Q: What are we starting from, and how does it sit?

The target, a bacterial HPt domain-containing protein: MNFKESAENLGLEEDEYLELIDLFVEVGKTDLDKLQSGIDDENAEEVAKAAHSLKGASGNLGLMEFFQIAKKIEEKGRNGQLEGTAEATRALKERLKAVAEFSRSA

The starting binder, a nanobody: QVQLQESGGGLVQAGGSLRLSCKASGIDLDGHIVTWYRQAPGKERELVALIIDGGLSKTVDSVKGRFTISRDNVQNTVYLEMNNLKPEDTAVYYCNAGSVLLSVDYWGQGTQVTVSS

Predicted starting complex, target first:
Amino acid sequence: MNFKESAENLGLEEDEYLELIDLFVEVGKTDLDKLQSGIDDENAEEVAKAAHSLKGASGNLGLMEFFQIAKKIEEKGRNGQLEGTAEATRALKERLKAVAEFSRSA
Amino acid sequence: QVQLQESGGGLVQAGGSLRLSCKASGIDLDGHIVTWYRQAPGKERELVALIIDGGLSKTVDSVKGRFTISRDNVQNTVYLEMNNLKPEDTAVYYCNAGSVLLSVDYWGQGTQVTVSS
């Protein structure tokens, strides 16, 4: 993760970009809970909606690995194919923790 | 050609309200982080509020509870609703649209907000 480069790409100071990262982590936890709930309820529409939000926010911030995983989950939700989405969601939770840890040490 | 156009600024008495608009042409704001900045005379530009995809938004502590940012994708417009305005809110307000995924960064020309005591 290169927060300095991403901030420059947005025309932001690094402190401003880190504020966006903190927001992403805070609300991302909520969106991941919604994603998990959708998987647990076998609600593909809810899975797609939660994944769409995570995909957009992560892409805006340049969190490309997070973005790609969220994009795949969204596609699966749109197609009603939830196989593998629980594993992908666990991967997103782990990456959100990594983003949060990196933000605090930066 | 991409353009961001701020509007809704003006002169208002302390305690009053204004609603700023940032309307885009040439891009869809839905694919961007939209940030309101302000710059008072002799001061550095400061972040005020932002909104990202998924409806995630943040306002800085100095305006928390008074300012609200929202997005209307049909109108391709982001709003900053400013309530209980104070003289220290006097500044030129700028709209910025950016995305690391797309490697873009666009600025509007700004709209003046003046709050009289």
């Amino acid at each position: 993760m290169n927060f300095k480069e991403s901030a420059e790409n947005l025309g932001l100071e690094e402190d401003e970009y880190l504020e966006l990262i903190d927001l992403f982590v805070e609300v991302g936890k909520t969106d991941l809970d919604k994603l998990q709930s959708g998987i647990d309820d076998e609600n593909a529409e809810e899975v797609a909606k939660a994944a769409h939000s995570l995909k957009g926010a992560s892409g805006n911030l340049g969190l490309m690995e997070f973005f790609q995983i969220a994009k795949k989950i969204e596609e699966k939700g749109r197609n009603g194919q939830l196989e593998g989405t629980a594993e992908a969601t666990r991967a997103l939770k782990e990456r959100l923790k990594a983003v949060a840890e990196f933000s605090r040490s930066a | 050609q991409v353009q961001l156009q701020e509007s809704g600024g003006g002169l208002v008495q302390a305690g009053g309200s204004l609603r700023l608009s940032c309307k885009a042409s040439g891009i869809d704001l839905d694919g961007h982080i939209v940030t309101w900045y302000r710059q008072a005379p002799g001061k550095e530009r400061e972040l005020v509020a932002l909104i990202i995809d998924g409806g995630l938004s943040k306002t800085v502590d100095s305006v928390k509870g008074r300012f609200t940012i929202s997005r209307d994708n049909v109108q391709n417009t982001v709003y900053l609703e400013m309530n209980n305005l104070k003289p220290e809110d006097t500044a030129v307000y700028y709209c910025n649209a950016g995305s690391v995924l797309l490697s873009v960064d666009y600025w509007g020309q700004g709209t003046q907000v003046t709050v009289s005591s």

A: The starting nanobody has no reliably predicted position on the target. All structures and binding outcomes here come from computation, not experiment. Residues are numbered sequentially along each chain rather than by an antibody scheme, and belong to the binder unless assigned to the target. Each variant is compared with the parent sequence, the best design so far.

Q: What does K58->H do in CDR2?

A: Without a settled pose, K58 has no contacts to assign. The variant ranks better and becomes the parent sequence. The nanobody now has a defined position, with H58 hydrogen-bonding to and resting against target E16. A compact polar ring may fit here better than a long, flexible lysine.

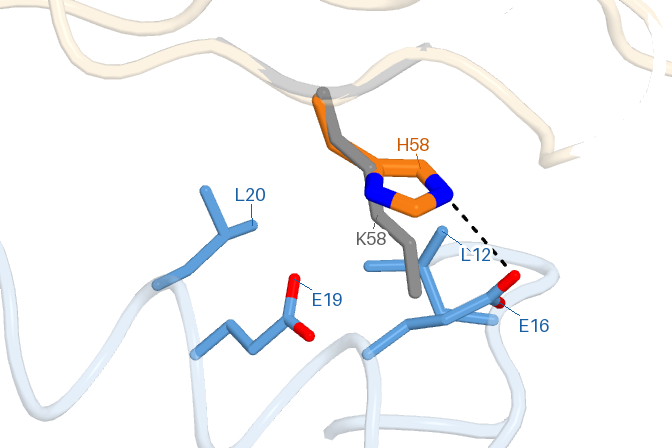
K58->H near target L12, E16, E19 and L20, with the old binder laid onto the new pose, the old side chain gray, the new one orange and target residues blue. These views use one predicted model apiece and draw its polar contacts as dashes; the text follows the consensus of the predictions, so the two can differ.

Q: And D53->L, where the CDR2 aspartate lies against target G56?

A: Predicted affinity is about the same, so D53 stays. Leucine reaches target H52 and S53 as well as G56, but covering these fairly polar neighbors with a hydrocarbon may offer little.

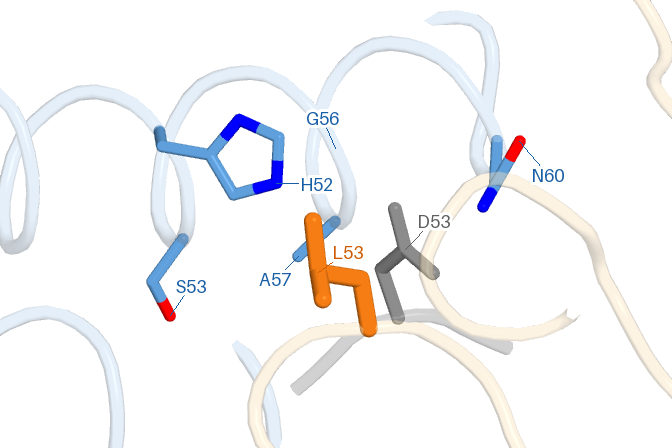
D53->L beside target H52, S53, G56, A57 and N60.

Q: What about L50->R with L56->S, both in CDR2?

A: L50 rests on target L12, and L56 on target L23, F24 and V27. Computed binding goes down sharply, and the pair is dropped. No dependable pose remains. Both replacements put polar groups against a greasy surface, so either could be responsible.

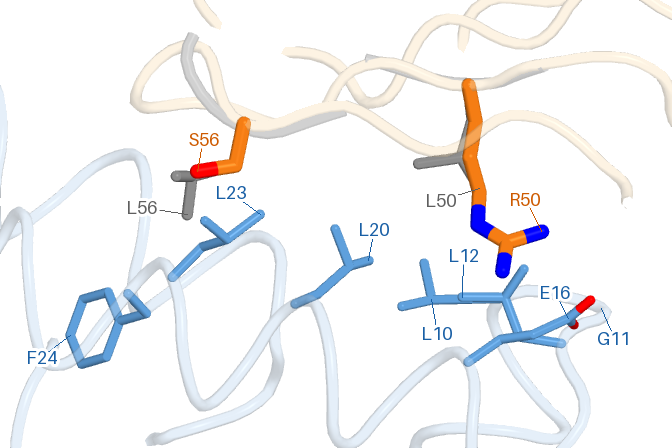
L50->R and L56->S, with the variant laid onto the earlier pose, near target L12, L20, L23 and F24.

Q: G54 in CDR2 only grazes target S53. What happens with G54->S?

A: The ranking holds level, and glycine is kept. Serine brushes target S53 and A57, apparently too lightly to matter.

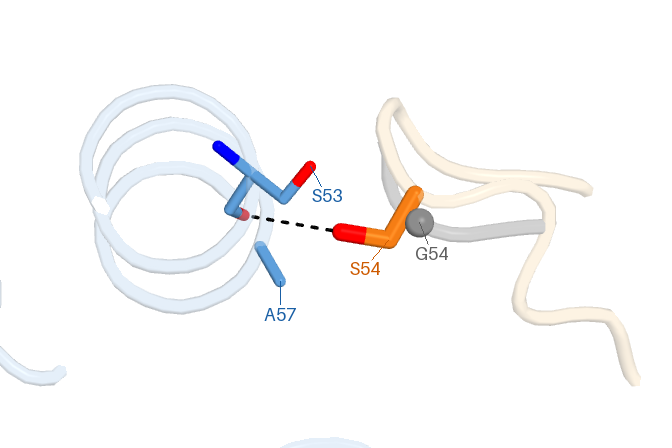
G54->S beside target S53 and A57.

Q: How does L56->V fare against target L23, F24 and V27, which the leucine covers?

A: Computed binding is essentially unchanged, leaving L56 in place. Valine keeps target L23 and V27 but loses F24, while V100 in CDR3 picks up target S6. The patch seems to tolerate a smaller hydrophobic residue.

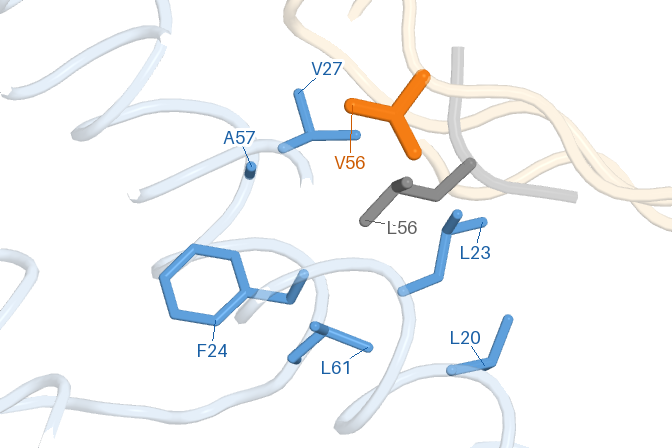
L56->V among target L20, L23, F24 and V27.

Q: What comes of L50->R with I52->V?

A: In the parent sequence, L50 meets target L12, and I52, also in CDR2, meets target N60 and L61. This variant ranks far worse and is discarded, with no trustworthy pose. Arginine at 50 is common to both collapses, suggesting that a bulky charge sits badly beside target L12, though neither variant isolates it.

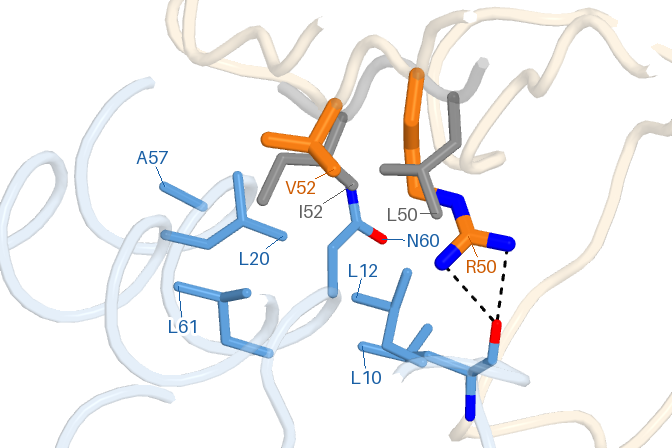
L50->R and I52->V near target L12, L20, N60 and L61.

Q: In CDR3, what do S99->H and L101->P do together?

A: S99 has no consistent target contact, while L101 lies on target M64 and F67. Predicted affinity is higher, and both replacements enter the parent sequence. H99 also lacks a regular partner, P101 adds target G59 to the leucine's contacts, and framework L47 now meets target L12. Proline may stiffen the loop while still offering a nonpolar face, but the credit cannot be divided.

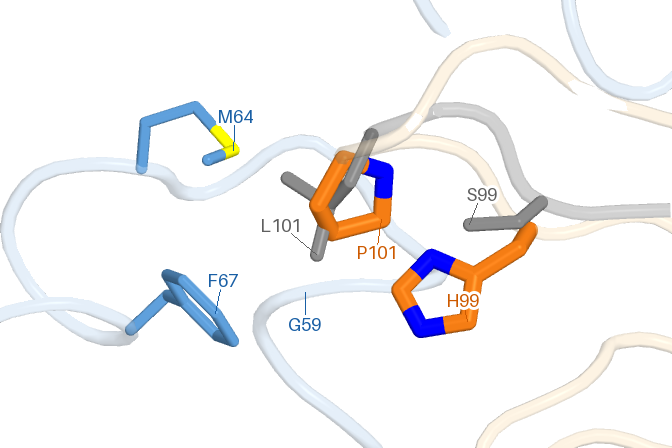
L101->P and S99->H, with target G59, M64 and F67.

Q: What about L56->I, at the leucine facing target L23, F24 and V27?

A: Computed binding goes up, and I56 is carried forward. It touches the same target residues, while the backbones of G31 and D53 gain hydrogen bonds to target N60. Branching nearer the backbone may seat the loop a little differently.

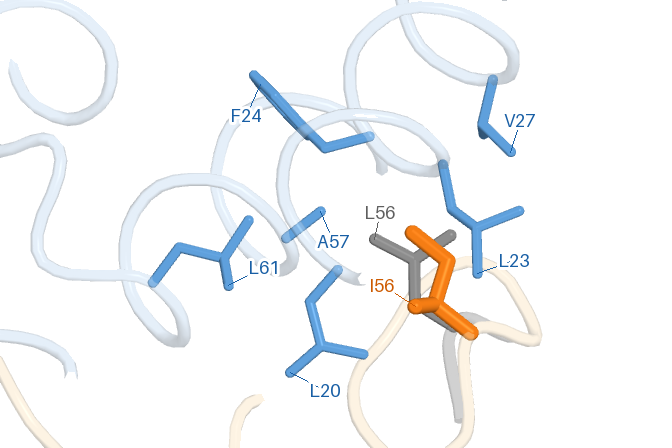
L56->I among target L20, L23, F24 and V27.

Q: H58 hydrogen-bonds to and leans on target E16. What does H58->R do?

A: Predicted affinity is much lower, so histidine stays. Arginine leaves target E16, lies against target E19 and L20, and forms a salt bridge with E19. That pairing evidently does not compensate. Together with the starting lysine, it suggests that long, positive side chains fit this spot poorly.

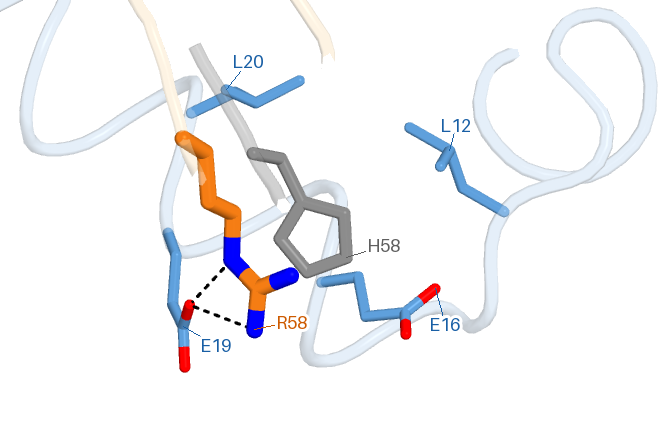
H58->R near target E16, E19 and L20.

Q: What happens in CDR1 with G31->D and I33->V?

A: The G31 backbone hydrogen-bonds to target N60, and I33 sits against target L10 and N60. The pair ranks better and joins the parent sequence. The new residues preserve those contacts, and the changes come elsewhere. I52 trades target N60 for A57, I56 reaches target L20, and P101 leaves target M64. The V100 backbone gains a hydrogen bond to target N60 as D53 loses its own. A general resettling may explain the gain, which cannot be assigned to either replacement.

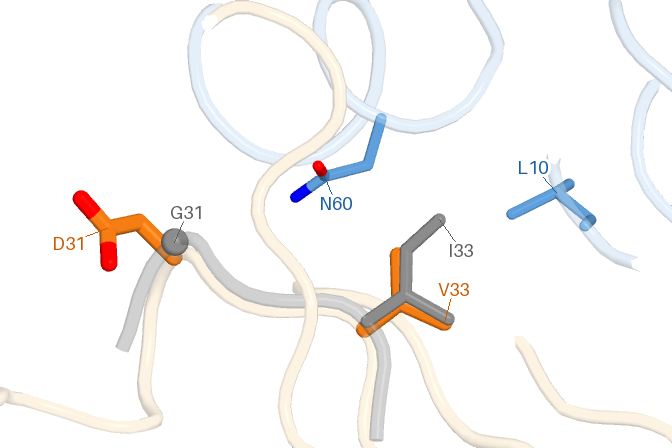
I33->V and G31->D beside target L10 and N60.

Q: And S57->I, where the CDR2 serine just skims target L20 and L23?

A: There is no real change in computed binding, and serine remains. Isoleucine skims the same leucines. A hydrophobic side chain probably adds little unless it gets buried.

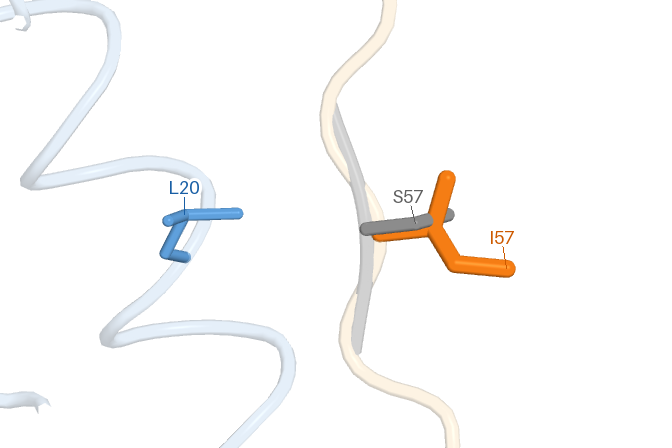
S57->I near target L20.

Q: How does I56->N with H58->L turn out?

A: I56 nestles against target L20, L23 and F24, and H58 holds its hydrogen bond to target E16. The variant ranks much worse and is set aside. N56 makes only glancing contact with the hydrophobic patch, while L58 lies against target E16 and E19 without a hydrogen bond. Each side chain seems mismatched, one polar among hydrocarbons and the other greasy among acids, though their effects are not separated.

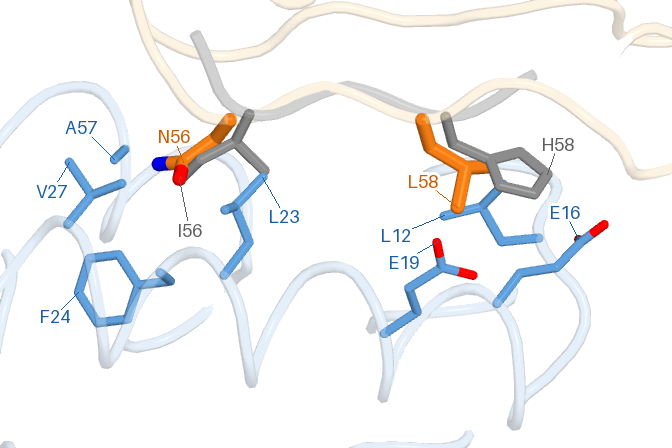
I56->N and H58->L near target E16, E19, L23, F24 and V27.

Q: H32 in CDR1 has only slight contact with target N60. What about H32->Y?

A: Predicted affinity stays roughly where it is, and H32 is retained. Tyrosine is equally marginal against target N60. Binder D31 gains a hydrogen bond to target H52, with no evident benefit.

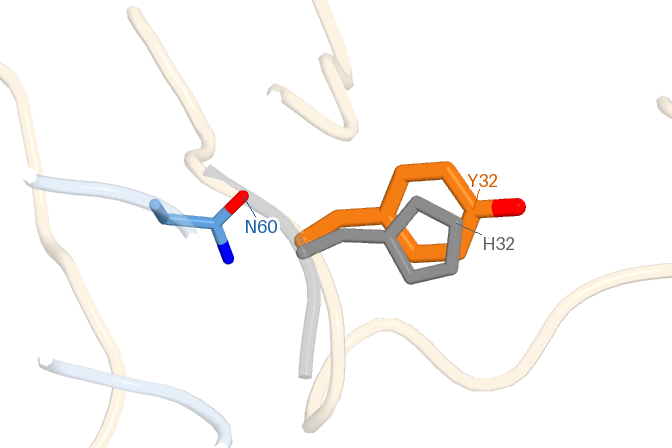
H32->Y beside target N60.

Q: And H32->Y combined with S57->W?

A: H32 brushes target N60, and S57 brushes target L20 and L23. The variant ranks about level, so neither replacement is kept. Both large rings remain just as lightly engaged. Binder D31 again bonds to target H52, L50 gains target L20, and D53 leaves target G56. Positions 32 and 57 appear peripheral enough to accept bulk without using it.

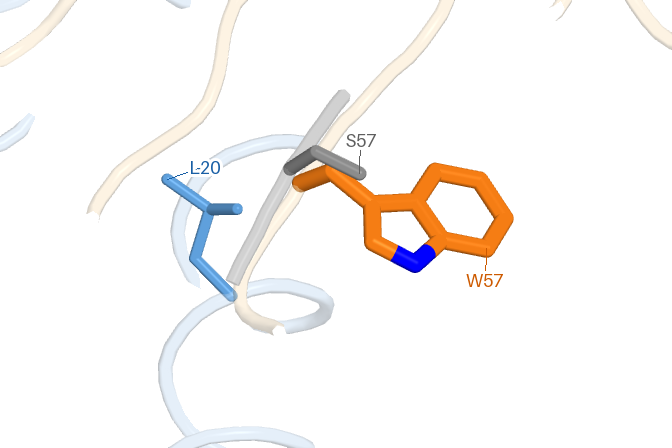
S57->W near target L20.

Q: What do I52->F and H99->K do?

A: I52 fits against target A57 and L61, while H99 now grazes target N60. Computed binding goes down steeply, and the parent sequence stands. The variant has no reliable placement. Phenylalanine may be too large for the space at 52, but the added lysine charge could also contribute.

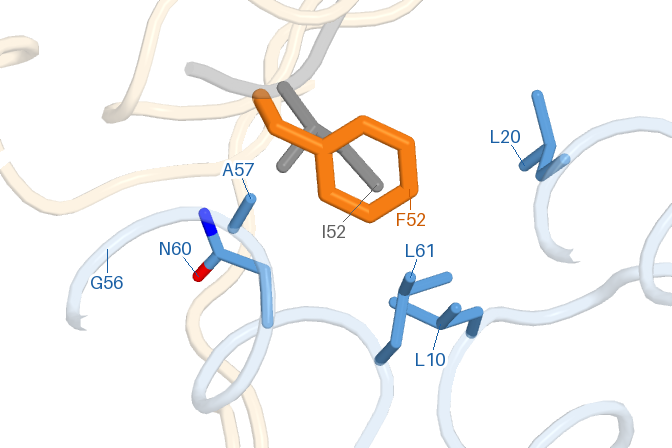
I52->F near target L10, L20, A57, N60 and L61.

Q: What about I56->M with H58->N?

A: The parent sequence has I56 on target L20, L23 and F24, and H58 bonded to target E16. Predicted affinity is far lower, and both are rejected. M56 lies on target L23, F24 and A57, N58 hydrogen-bonds to target E19 instead of E16, and L47 loses target L12. Methionine is still hydrophobic, so losing the histidine's contact with E16 is a plausible cause, consistent with the arginine result. Methionine's flexibility could matter too.

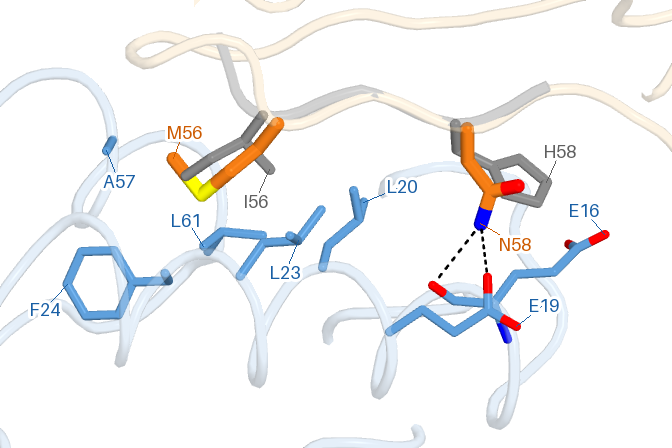
I56->M and H58->N near target E16, E19, L23, F24 and A57.

Q: G54 now lightly touches target V27 and S53. What does G54->P do?

A: This variant ranks better, and P54 enters the parent sequence. Proline only grazes target V27. Elsewhere, L50 gains target L20, while D53 leaves target G56 and comes near target D31, a like charge. These contacts do not clearly explain the gain. Since serine made no difference, proline may help by restraining the CDR2 backbone.

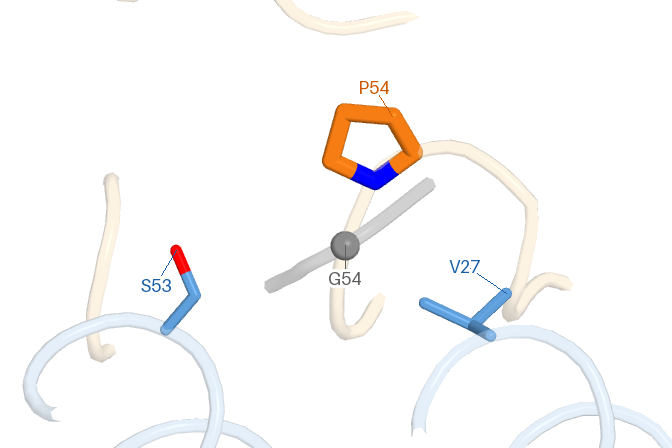
G54->P beside target V27 and S53.

Q: And I56->V, with the isoleucine now against target L23, F24 and V27?

A: Computed binding holds about steady, so I56 stays. Valine keeps those contacts, and H58 gains target L20. As before, the patch seems to accommodate the smaller hydrophobic side chain.

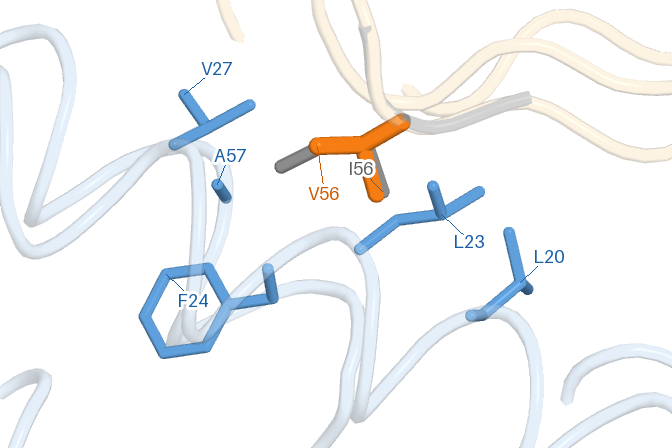
I56->V among target L20, L23, F24 and V27.

Q: Which design is best overall?

A: It carries G31->D, I33->V, G54->P, L56->I, K58->H, S99->H and L101->P. It ranks far better than the start and has a confidently predicted interface.

Its sequence: QVQLQESGGGLVQAGGSLRLSCKASGIDLDDHVVTWYRQAPGKERELVALIIDPGISHTVDSVKGRFTISRDNVQNTVYLEMNNLKPEDTAVYYCNAGHVPLSVDYWGQGTQVTVSS

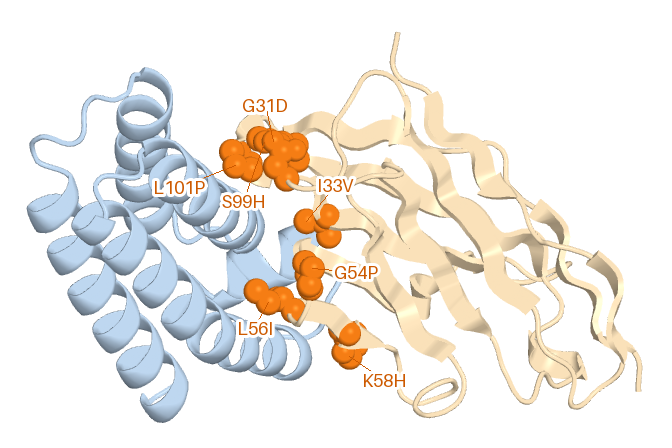
The final complex, with the target pale blue, the binder pale orange and side chains that differ from the start as orange spheres.

Q: What does this target want from a binder?

A: The predictions favor aliphatic side chains across a mostly helical, hydrophobic face. I56 covers target L23, F24 and V27, and I52 meets target A57 and L61. L47 and L50 rest on target L12 in a loop, with L50 also reaching target L20, and V33 meets target L10 and N60. At 56, isoleucine beats leucine, although valine ties with each in its own comparison.

The favored polar contacts are specific. Histidine at 58 pairs with target E16, the backbones of binder D31 and V100 hydrogen-bond to target N60, and D30 bonds to target H52. Proline is favored at 54, probably for loop shape, and P101, introduced alongside H99, lies on target G59, N60 and F67.

Extra bulk at 32 or 57 brings no predicted gain. Nor does leucine at 53, though it was not tried after D53 came near target D31. The predictions argue most directly against long, positive side chains at 58, even when a salt bridge forms. On the weaker evidence of paired replacements, they also disfavor arginine at 50, an aromatic ring at 52, and polar residues at 56.